# Minibinder mutations at the surface of a DUF2288 protein

The target is a DUF2288 domain-containing protein from Pseudomonadota.

Target sequence: MQPIDPQADSQPDMDPLELERVKLNQETARIAWTELQRFFAQGTVIWVSADLDLVEMGQRFTRDDAQGVAAEMERGAIARVGDDQARAWLQADASLWALVVRPWILVQE

Starting binder sequence: SGEEERARAEARRKQEELKARAKEEARRKAEELARSGLSPEEIERRVAEFRRRLVREALELKEEHPGVRVIFLLMFIYGLSEAILAYLKAKRAQ

Predicted structure:
Amino acid sequence: MQPIDPQADSQPDMDPLELERVKLNQETARIAWTELQRFFAQGTVIWVSADLDLVEMGQRFTRDDAQGVAAEMERGAIARVGDDQARAWLQADASLWALVVRPWILVQE
Amino acid sequence: SGEEERARAEARRKQEELKARAKEEARRKAEELARSGLSPEEIERRVAEFRRRLVREALELKEEHPGVRVIFLLMFIYGLSEAILAYLKAKRAQ
């Protein structure tokens, strides 16, 4: 068995933002809400409206995009997960799309 | 470098200063609104104005000190506004 040279097949070069997006997309996973309980307790789980692109929001968090994040919070499109929502997800045994941008976990229904 | 470490330390100090001031302002705002006689609707409007002002201050601080981690400030500020509303809801129930 011969090792594969990962650099031999790089074409074309992507800009850094597109590479970041691909990486974040690959790191997005479906997870049960019960697996996130300890992070909810820490206040680090962020709900993202279904109208938004979860990976794009991950990029905003990664880059500390103050203006973009503030605008979506004011619009009510993202928010820290509250007790009522957490209770509802627990009762429904919900699964969510999750993307980790430490220390935050972004979740989308 | 030492300059980068000093800049990070200064950003941290400025972030903590804003958080401490915002927390005290939130306490005073909650007491003011508890005595105000305003409707729940008017109270929510006043809390939203308070929140928006603090968000602007956080955004300005980030511009002045790029080392500030603004998303933490935003979550803190929104937490303060939620706490004000919860406090006032509890006071009305008494």
């Amino acid at each position: 068995m011969q090792p594969i040279d990962p650099q031999a097949d790089s074409q074309p070069d992507m800009d850094p933002l597109e590479l970041e997006r691909v990486k974040l997309n690959q790191e997005t996973a479906r997870i049960a809400w019960t697996e996130l309980q300890r992070f909810f307790a820490q206040g680090t789980v962020i709900w993202v409206s279904a109208d938004l692109d979860l990976v794009e929001m991950g990029q905003r968090f990664t880059r500390d995009d103050a203006q973009g994040v503030a605008a979506e919070m004011e619009r009510g499109a993202i928010a820290r997960v509250g007790d009522d929502q957490a209770r509802a997800w627990l009762q429904a045994d919900a699964s969510l799309w999750a993307l980790v941008v430490r220390p935050w976990i972004l979740v989308q229904e | 470098s030492g300059e980068e470490e000093r800049a990070r330390a200064e950003a941290r100090r400025k972030q903590e200063e804003l958080k401490a001031r915002a927390k005290e302002e939130a306490r005073r705002k909650a007491e003011e609104l508890a005595r105000s006689g305003l409707s729940p609707e008017e109270i929510e409007r006043r809390v939203a104005e308070f929140r928006r002002r603090l968000v602007r201050e956080a955004l300005e601080l980030k511009e002045e000190h790029p080392g500030v981690r603004v998303i933490f400030l935003l979550m803190f500020i929104y937490g303060l506004s939620e706490a004000i509303l919860a406090y006032l809801k509890a006071k009305r129930a008494q």

All structures and outcomes here are computed predictions of the interface and its quality, and none has been tested by experiment.

## L59I/L74Y/M75V

Relative to the starting binder, L59I/L74Y/M75V is predicted to be strongly deleterious. Originally, L59 on binder helix 2 rests against target A66, Q67 and A70. On binder helix 3, L74 meets target V69, A70 and M73, while M75 lies among target I46, F61, M73 and W104.

The mutant cannot be placed reliably on the target. Two β-branched side chains and a bulky phenol may fit this largely nonpolar surface poorly, but their effects cannot be separated. The starting binder remains the working design.

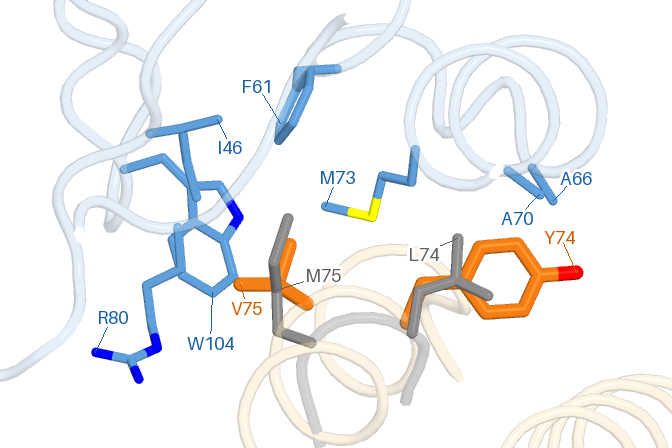
Binder mutations M75V and L74Y near target I46, F61, A70, M73 and W104, with old side chains in gray, new ones in orange and target residues in blue. Dashes in these pictures mark polar contacts in a single prediction; only those that persist from model to model count as bonds in the text.

## F72E

F72E, on binder helix 3, is predicted to be beneficial. The phenylalanine lies against target P103 and W104, whereas the glutamate only grazes W104. Reduced contact does not itself explain the gain, although a charged side chain may suit a position partly exposed to water. F72E enters the working design.

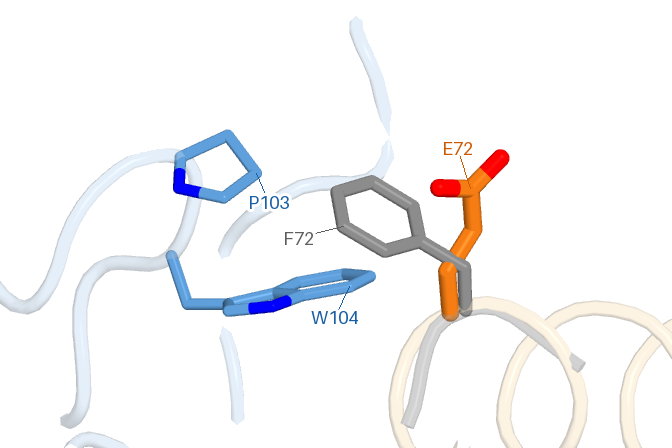
Binder mutation F72E beside target P103 and W104.

## R69S

In the loop before binder helix 3, R69S is predicted to be deleterious. Arginine and serine both make only glancing contact with target D64, but with serine the neighboring binder residues V70 and I71 no longer pack against that aspartate. The effect may therefore be indirect, through the seating of the start of the helix. R69 is retained.

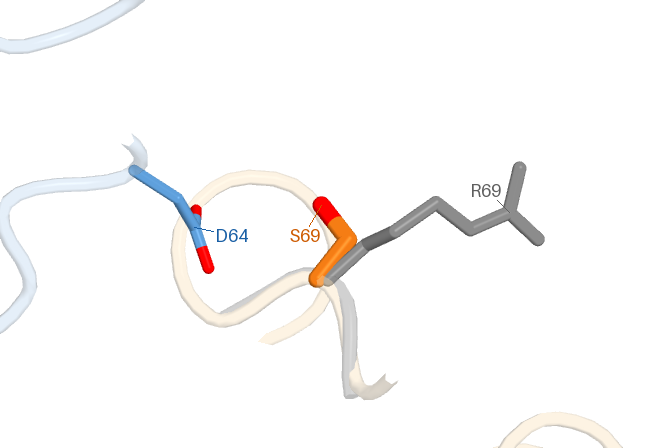
Binder mutation R69S near target D64.

## Y78R

Y78R is predicted to be strongly deleterious and is not kept. The tyrosine, on binder helix 3, covers target M73 and hydrogen-bonds to the side chain and backbone of target E74. Arginine still contacts M73 and bonds to its backbone, but the bonds to E74 disappear, as do the backbone hydrogen bonds from binder V70 and I71 to target D64. A flexible cation may position the helix less well than a rigid ring.

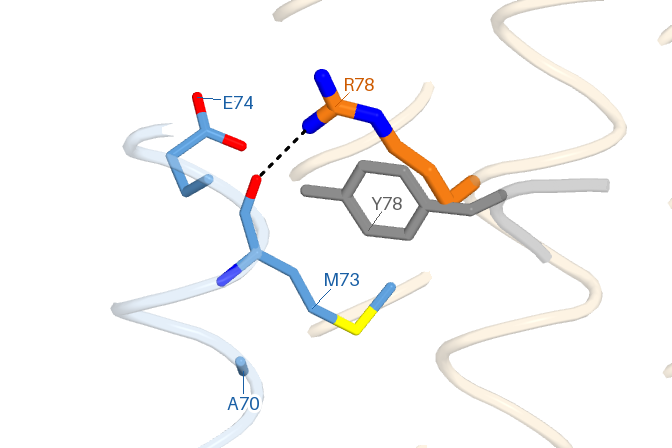
Binder mutation Y78R with target A70, M73 and E74.

## E82I

Farther along binder helix 3, E82I is also predicted to be strongly deleterious. Glutamate forms a salt bridge with target R80, whereas isoleucine finds no lasting partner. Binder V70 and I71 also lose their packing against target D64, suggesting that the ion pair helps to align the helix over several turns. The working design keeps E82.

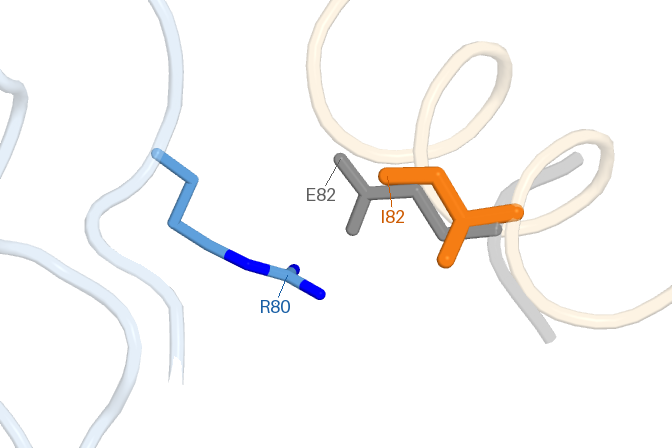
Binder mutation E82I opposite target R80.

## R52N/I71N/M75F

The combination R52N/I71N/M75F is predicted to be strongly deleterious. On binder helix 2, N52 gives up the arginine's salt bridge with target E74. On helix 3, I71 contacts target F61, D64, V69 and W104, but N71 keeps only V69 and W104 and loses the backbone bond to D64. Binder F75 preserves the methionine's partners and adds target A79, while binder Y78 loses a hydrogen bond to target E74.

An amide among nonpolar groups is a plausible liability, though no mutation is isolated here. None is carried forward.

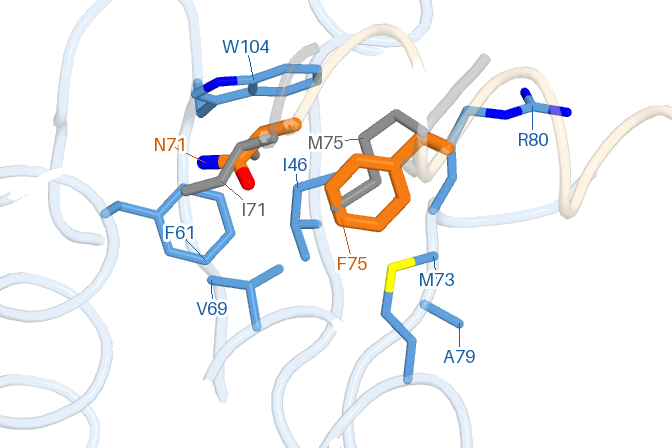
Binder mutations M75F and I71N among target I46, F61, V69, M73, A79 and W104.

## V70Y/I71W/E72N

Changing three consecutive residues of binder helix 3, V70Y/I71W/E72N, is predicted to be strongly deleterious. Binder W71 gains a hydrogen bond to the backbone of target F61 and contact with target P103, and binder N72 bonds to target W104. However, W71 leaves target V69, binder Y70 lacks the valine's packing against target D64 and A66, and binder L74 trades target M73 for A66.

The new polar contacts may not compensate for rearranged nonpolar packing. The working design is unchanged.

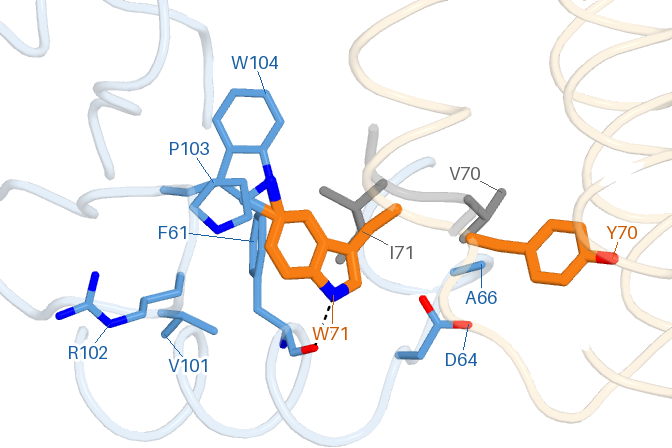
Binder mutations I71W and V70Y with target F61, D64, A66, P103 and W104.

## V70L

Although chemically conservative, V70L is predicted to be strongly deleterious. Leucine keeps the backbone bond to target D64 and contact with target A66, but stops packing against D64. Along the same helix, binder L74 loses target M73 and binder Y78 loses its bond to the backbone of target E74. Side-chain shape appears to matter here, since hydrophobicity alone is insufficient. The leucine is not adopted.

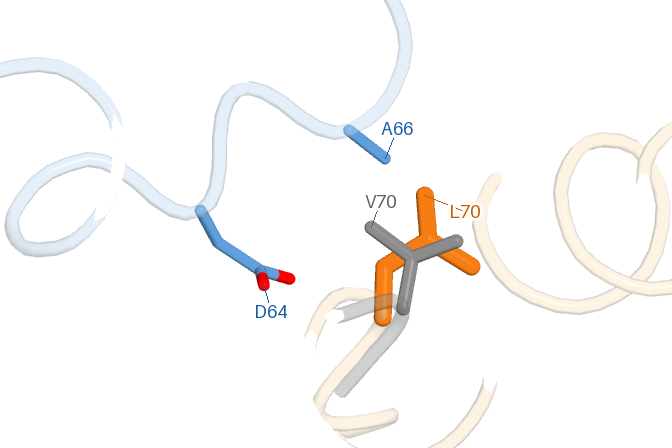
Binder mutation V70L beside target D64 and A66.

## R52Y/K62H/M75L

R52Y/K62H/M75L is predicted to be strongly deleterious and is set aside. Binder helix 2 loses the salt bridges from R52 to target E74 and from K62 to target D64. Y52 makes no persistent contact, although H62 hydrogen-bonds to the aspartate. On binder helix 3, the shorter L75 reaches target I46, M73 and W104 but misses F61, and binder V70 disengages from target D64. Weaker charge pairing and incomplete nonpolar packing could both contribute.

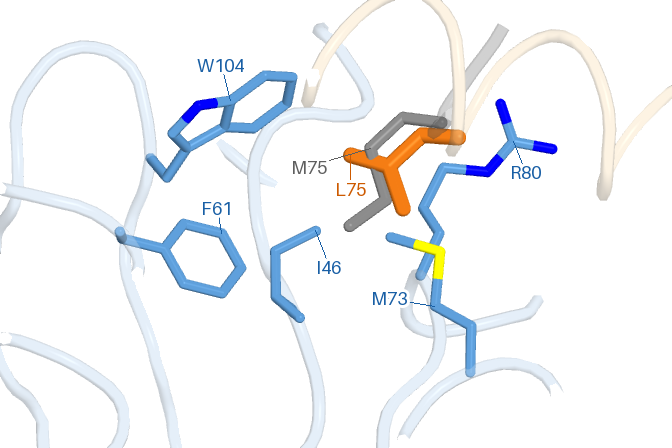
Binder mutation M75L among target I46, F61, M73, R80 and W104.

## R69Y/I71N/M75Y

The design carrying R69Y/I71N/M75Y is predicted to be strongly deleterious. No dependable model of the complex emerges, so its contacts are unknown. In the working design, loop residue R69 only brushes target D64, whereas binder I71 and M75 share the rings of target F61 and W104. Introducing polar groups at both packed positions is a plausible cause. All three mutations are discarded.

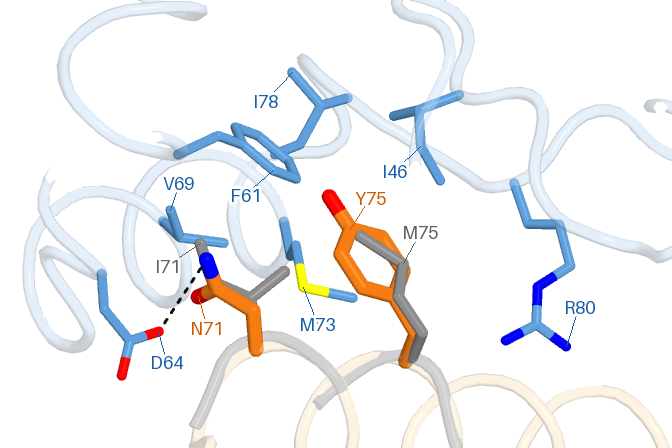
Binder mutations M75Y and I71N near target I46, F61, D64, V69 and M73.

## R52E/L59Y/V70F

R52E/L59Y/V70F is predicted to be beneficial. Binder Y59 keeps the leucine's contacts with target A66 and Q67, and binder F70 retains contact with A66 and the backbone bond to target D64. Binder E52 replaces a salt bridge to target E74 with a nearby like charge, and that target glutamate also loses its salt bridge with binder R51 and its hydrogen bonds with binder Y78.

These contacts do not account for the improvement, but they suggest that polar bonds to target E74 are dispensable in this setting. All three mutations join F72E in the working design.

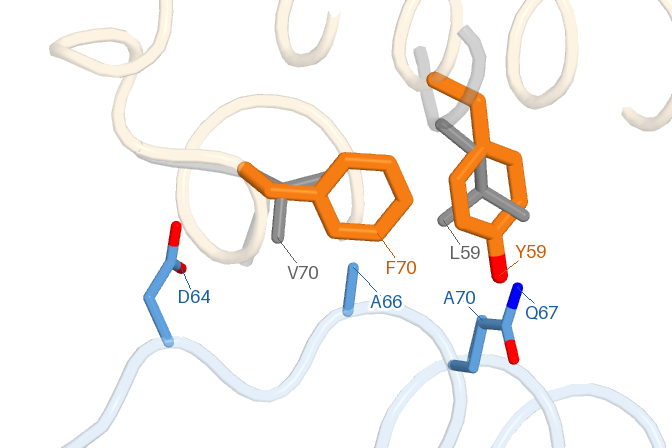
Binder mutations V70F and L59Y with target D64, A66, Q67 and A70.

## M75Y

On its own, M75Y is predicted to be strongly deleterious. The binder methionine nestles among target I46, F61, M73, R80 and W104, and with tyrosine the binder has no well-defined placement. An unbranched, flexible thioether can probably adapt to this site in a way that a rigid ring with a hydroxyl cannot. The designs containing valine, phenylalanine or leucine here agree with that reading, though each carries other mutations. M75 stays.

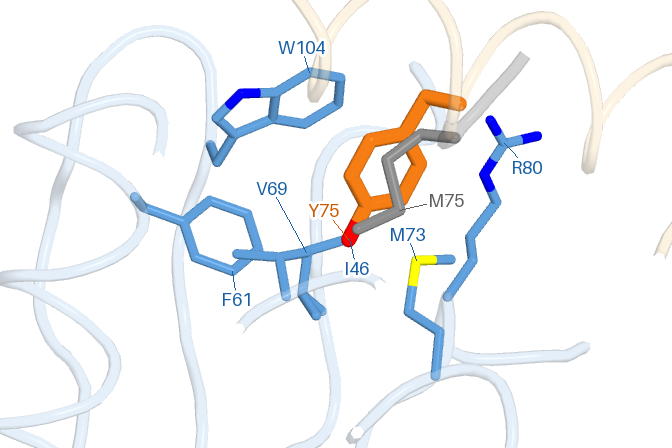
Binder mutation M75Y among target I46, F61, V69, M73, R80 and W104.

## E52R/K62E/E72S

Together, E52R/K62E/E72S are predicted to be strongly deleterious, and the complex cannot be modelled with confidence. Binder R52 could in principle pair again with target E74, and S72 replaces a residue that scarcely meets target W104. K62E, however, puts a carboxylate where the binder lysine pairs with target D64. Repulsion there is a reasonable but unproven explanation. The working design stands.

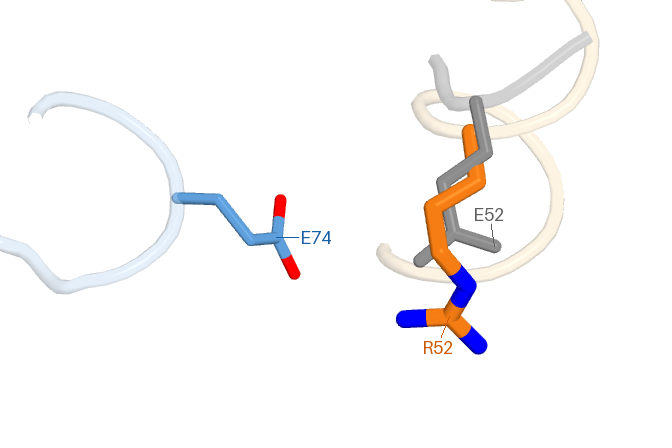
Binder mutation E52R opposite target E74.

## Y78N

Y78N is predicted to be strongly deleterious. In the working design, the tyrosine rests on target M73 without hydrogen bonds to target E74. The smaller asparagine hardly reaches M73, while binder L74 loses target V69 and binder M75 loses target F61. Taken with Y78R, this suggests that the ring's broad surface matters more than its hydroxyl. Y78 is retained.

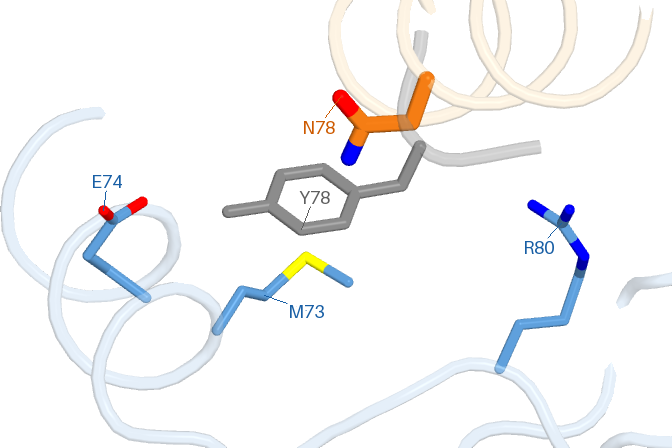
Binder mutation Y78N with target M73, E74 and R80.

## Y59L

The reversion Y59L, on binder helix 2, is predicted to be beneficial and is carried forward. Both side chains lie against target A66 and Q67, and binder I71 ceases to pack against target D64, so the contacts offer no clear reason. The result does imply that the earlier gain from R52E/L59Y/V70F comes from R52E, V70F or both, rather than from the tyrosine.

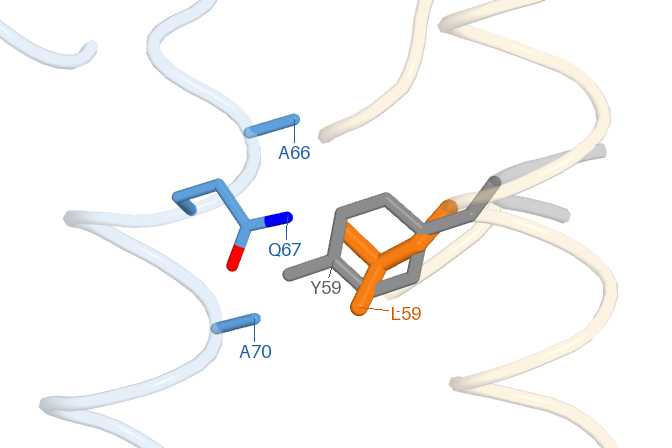
Binder mutation Y59L beside target A66, Q67 and A70.

## I71V

I71V is predicted to be neutral. Despite having one carbon fewer, valine preserves the contacts with target F61, V69 and W104 and the backbone bond to target D64, and it also packs against D64. This position on binder helix 3 seems to accept either β-branched hydrocarbon. With no clear gain, the working design keeps I71.

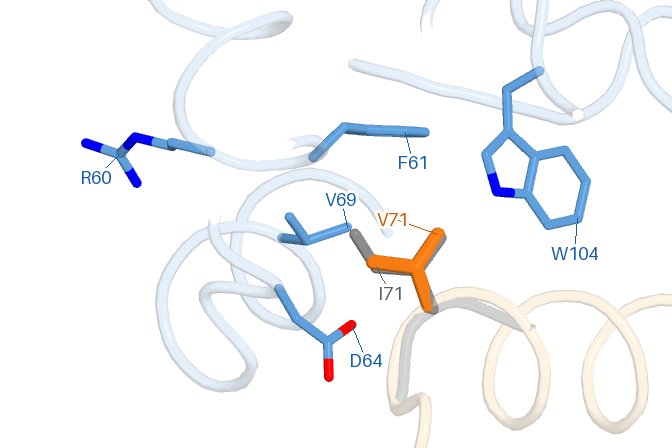
Binder mutation I71V among target R60, F61, D64, V69 and W104.

## L74F

One turn along the helix, L74F is predicted to be strongly deleterious. Leucine contacts target V69 and M73, whereas phenylalanine exchanges V69 for target A70, and binder L59 loses target Q67. New hydrogen bonds from the binder M75 backbone to target R80 and from binder Y78 to target E74 do not compensate. An aromatic ring may be too bulky here, consistent with the design containing L74Y. Leucine remains.

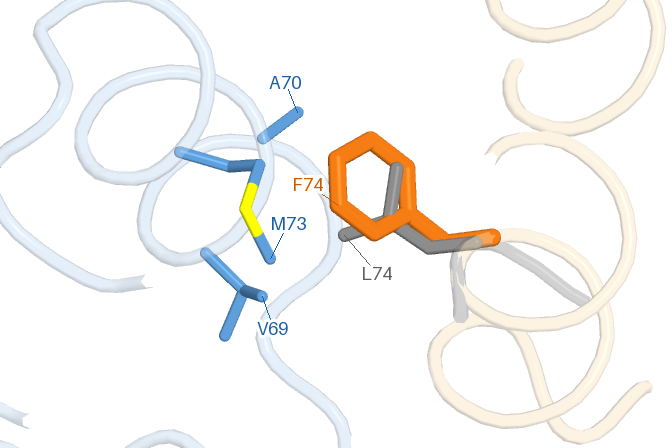
Binder mutation L74F with target V69, A70 and M73.

## F70N

F70N is predicted to be strongly deleterious and is not adopted. The binder phenylalanine now spans target A66 and A70. Asparagine keeps A66 and the backbone bond to target D64 but loses target A70, while binder M75 parts from target R80.

The ring may cover the two alanines better than a small amide can. Given the results with leucine and, in combination, tyrosine, this probably reflects a specific fit rather than size alone.

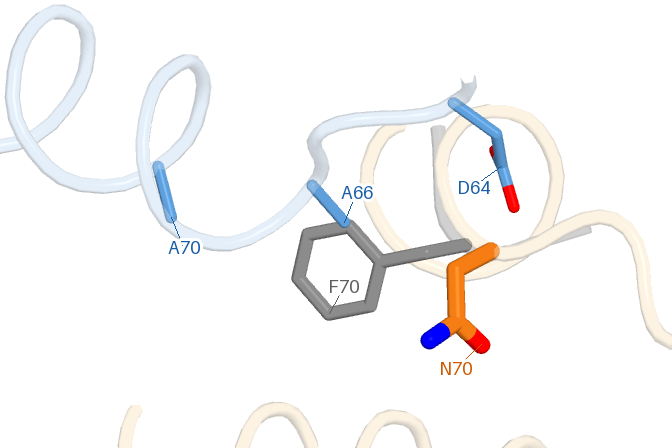
Binder mutation F70N beside target D64, A66 and A70.

## K62T

On binder helix 2, K62T is predicted to be strongly deleterious. The short, uncharged threonine loses the salt bridge to target D64 and makes no stable contact in its place. Binder L59 also loses target Q67, although binder I71 gains packing against D64 and binder Y78 a bond to target E74. This single mutation supports a role for the ion pair, as the designs containing K62H and K62E suggest. K62 is kept.

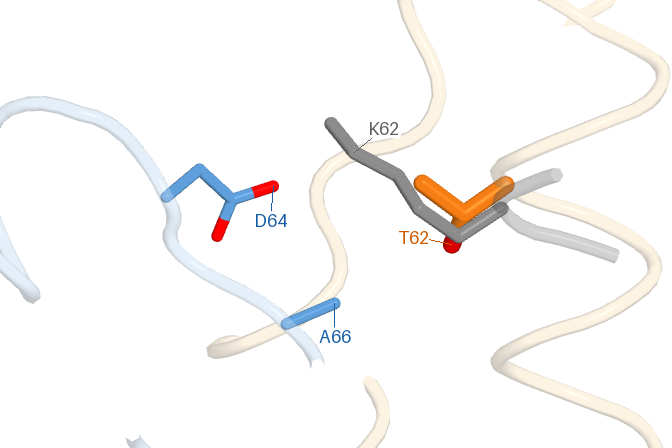
Binder mutation K62T near target D64 and A66.

## The resulting design: R52E/V70F/F72E

The best design overall is the one obtained with Y59L. It differs from the start by R52E/V70F/F72E, and its interface is confidently modelled and predicted to be far better.

Final binder sequence: SGEEERARAEARRKQEELKARAKEEARRKAEELARSGLSPEEIERRVAEFRERLVREALELKEEHPGVRFIELLMFIYGLSEAILAYLKAKRAQ

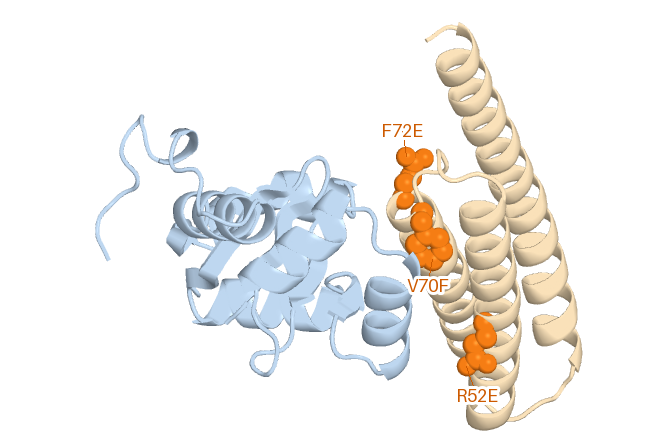
The whole final complex, with the target in pale blue, the binder in pale orange and side chains that differ from the start as orange spheres.

## What the target asks of a binder

The predictions favor a closely fitted nonpolar face on binder helix 3. Position 71 takes isoleucine or valine against target F61, V69 and W104, and position 74 takes leucine against target V69 and M73. Flexible methionine suits position 75, among target I46, F61, M73 and W104, and tyrosine at 78 covers target M73. Phenylalanine at binder position 70 lies over target A66 and A70, although its advantage over valine is not separated from R52E. On helix 2, leucine is preferred to tyrosine at 59.

Two salt bridges are favored around this face, from binder K62 to target D64 and from binder E82 to target R80. Pairing with target E74 appears less important, although binder R51 bridges to it in the final model. In the binder, glutamate is preferred to phenylalanine at 72, and arginine to serine at 69.

The predictions argue against removing either favored salt bridge, placing aromatic rings at binder positions 74 or 75, using leucine or asparagine at 70, or replacing Y78 with arginine or asparagine. In these models, added hydrogen bonds do not make up for disturbed nonpolar packing.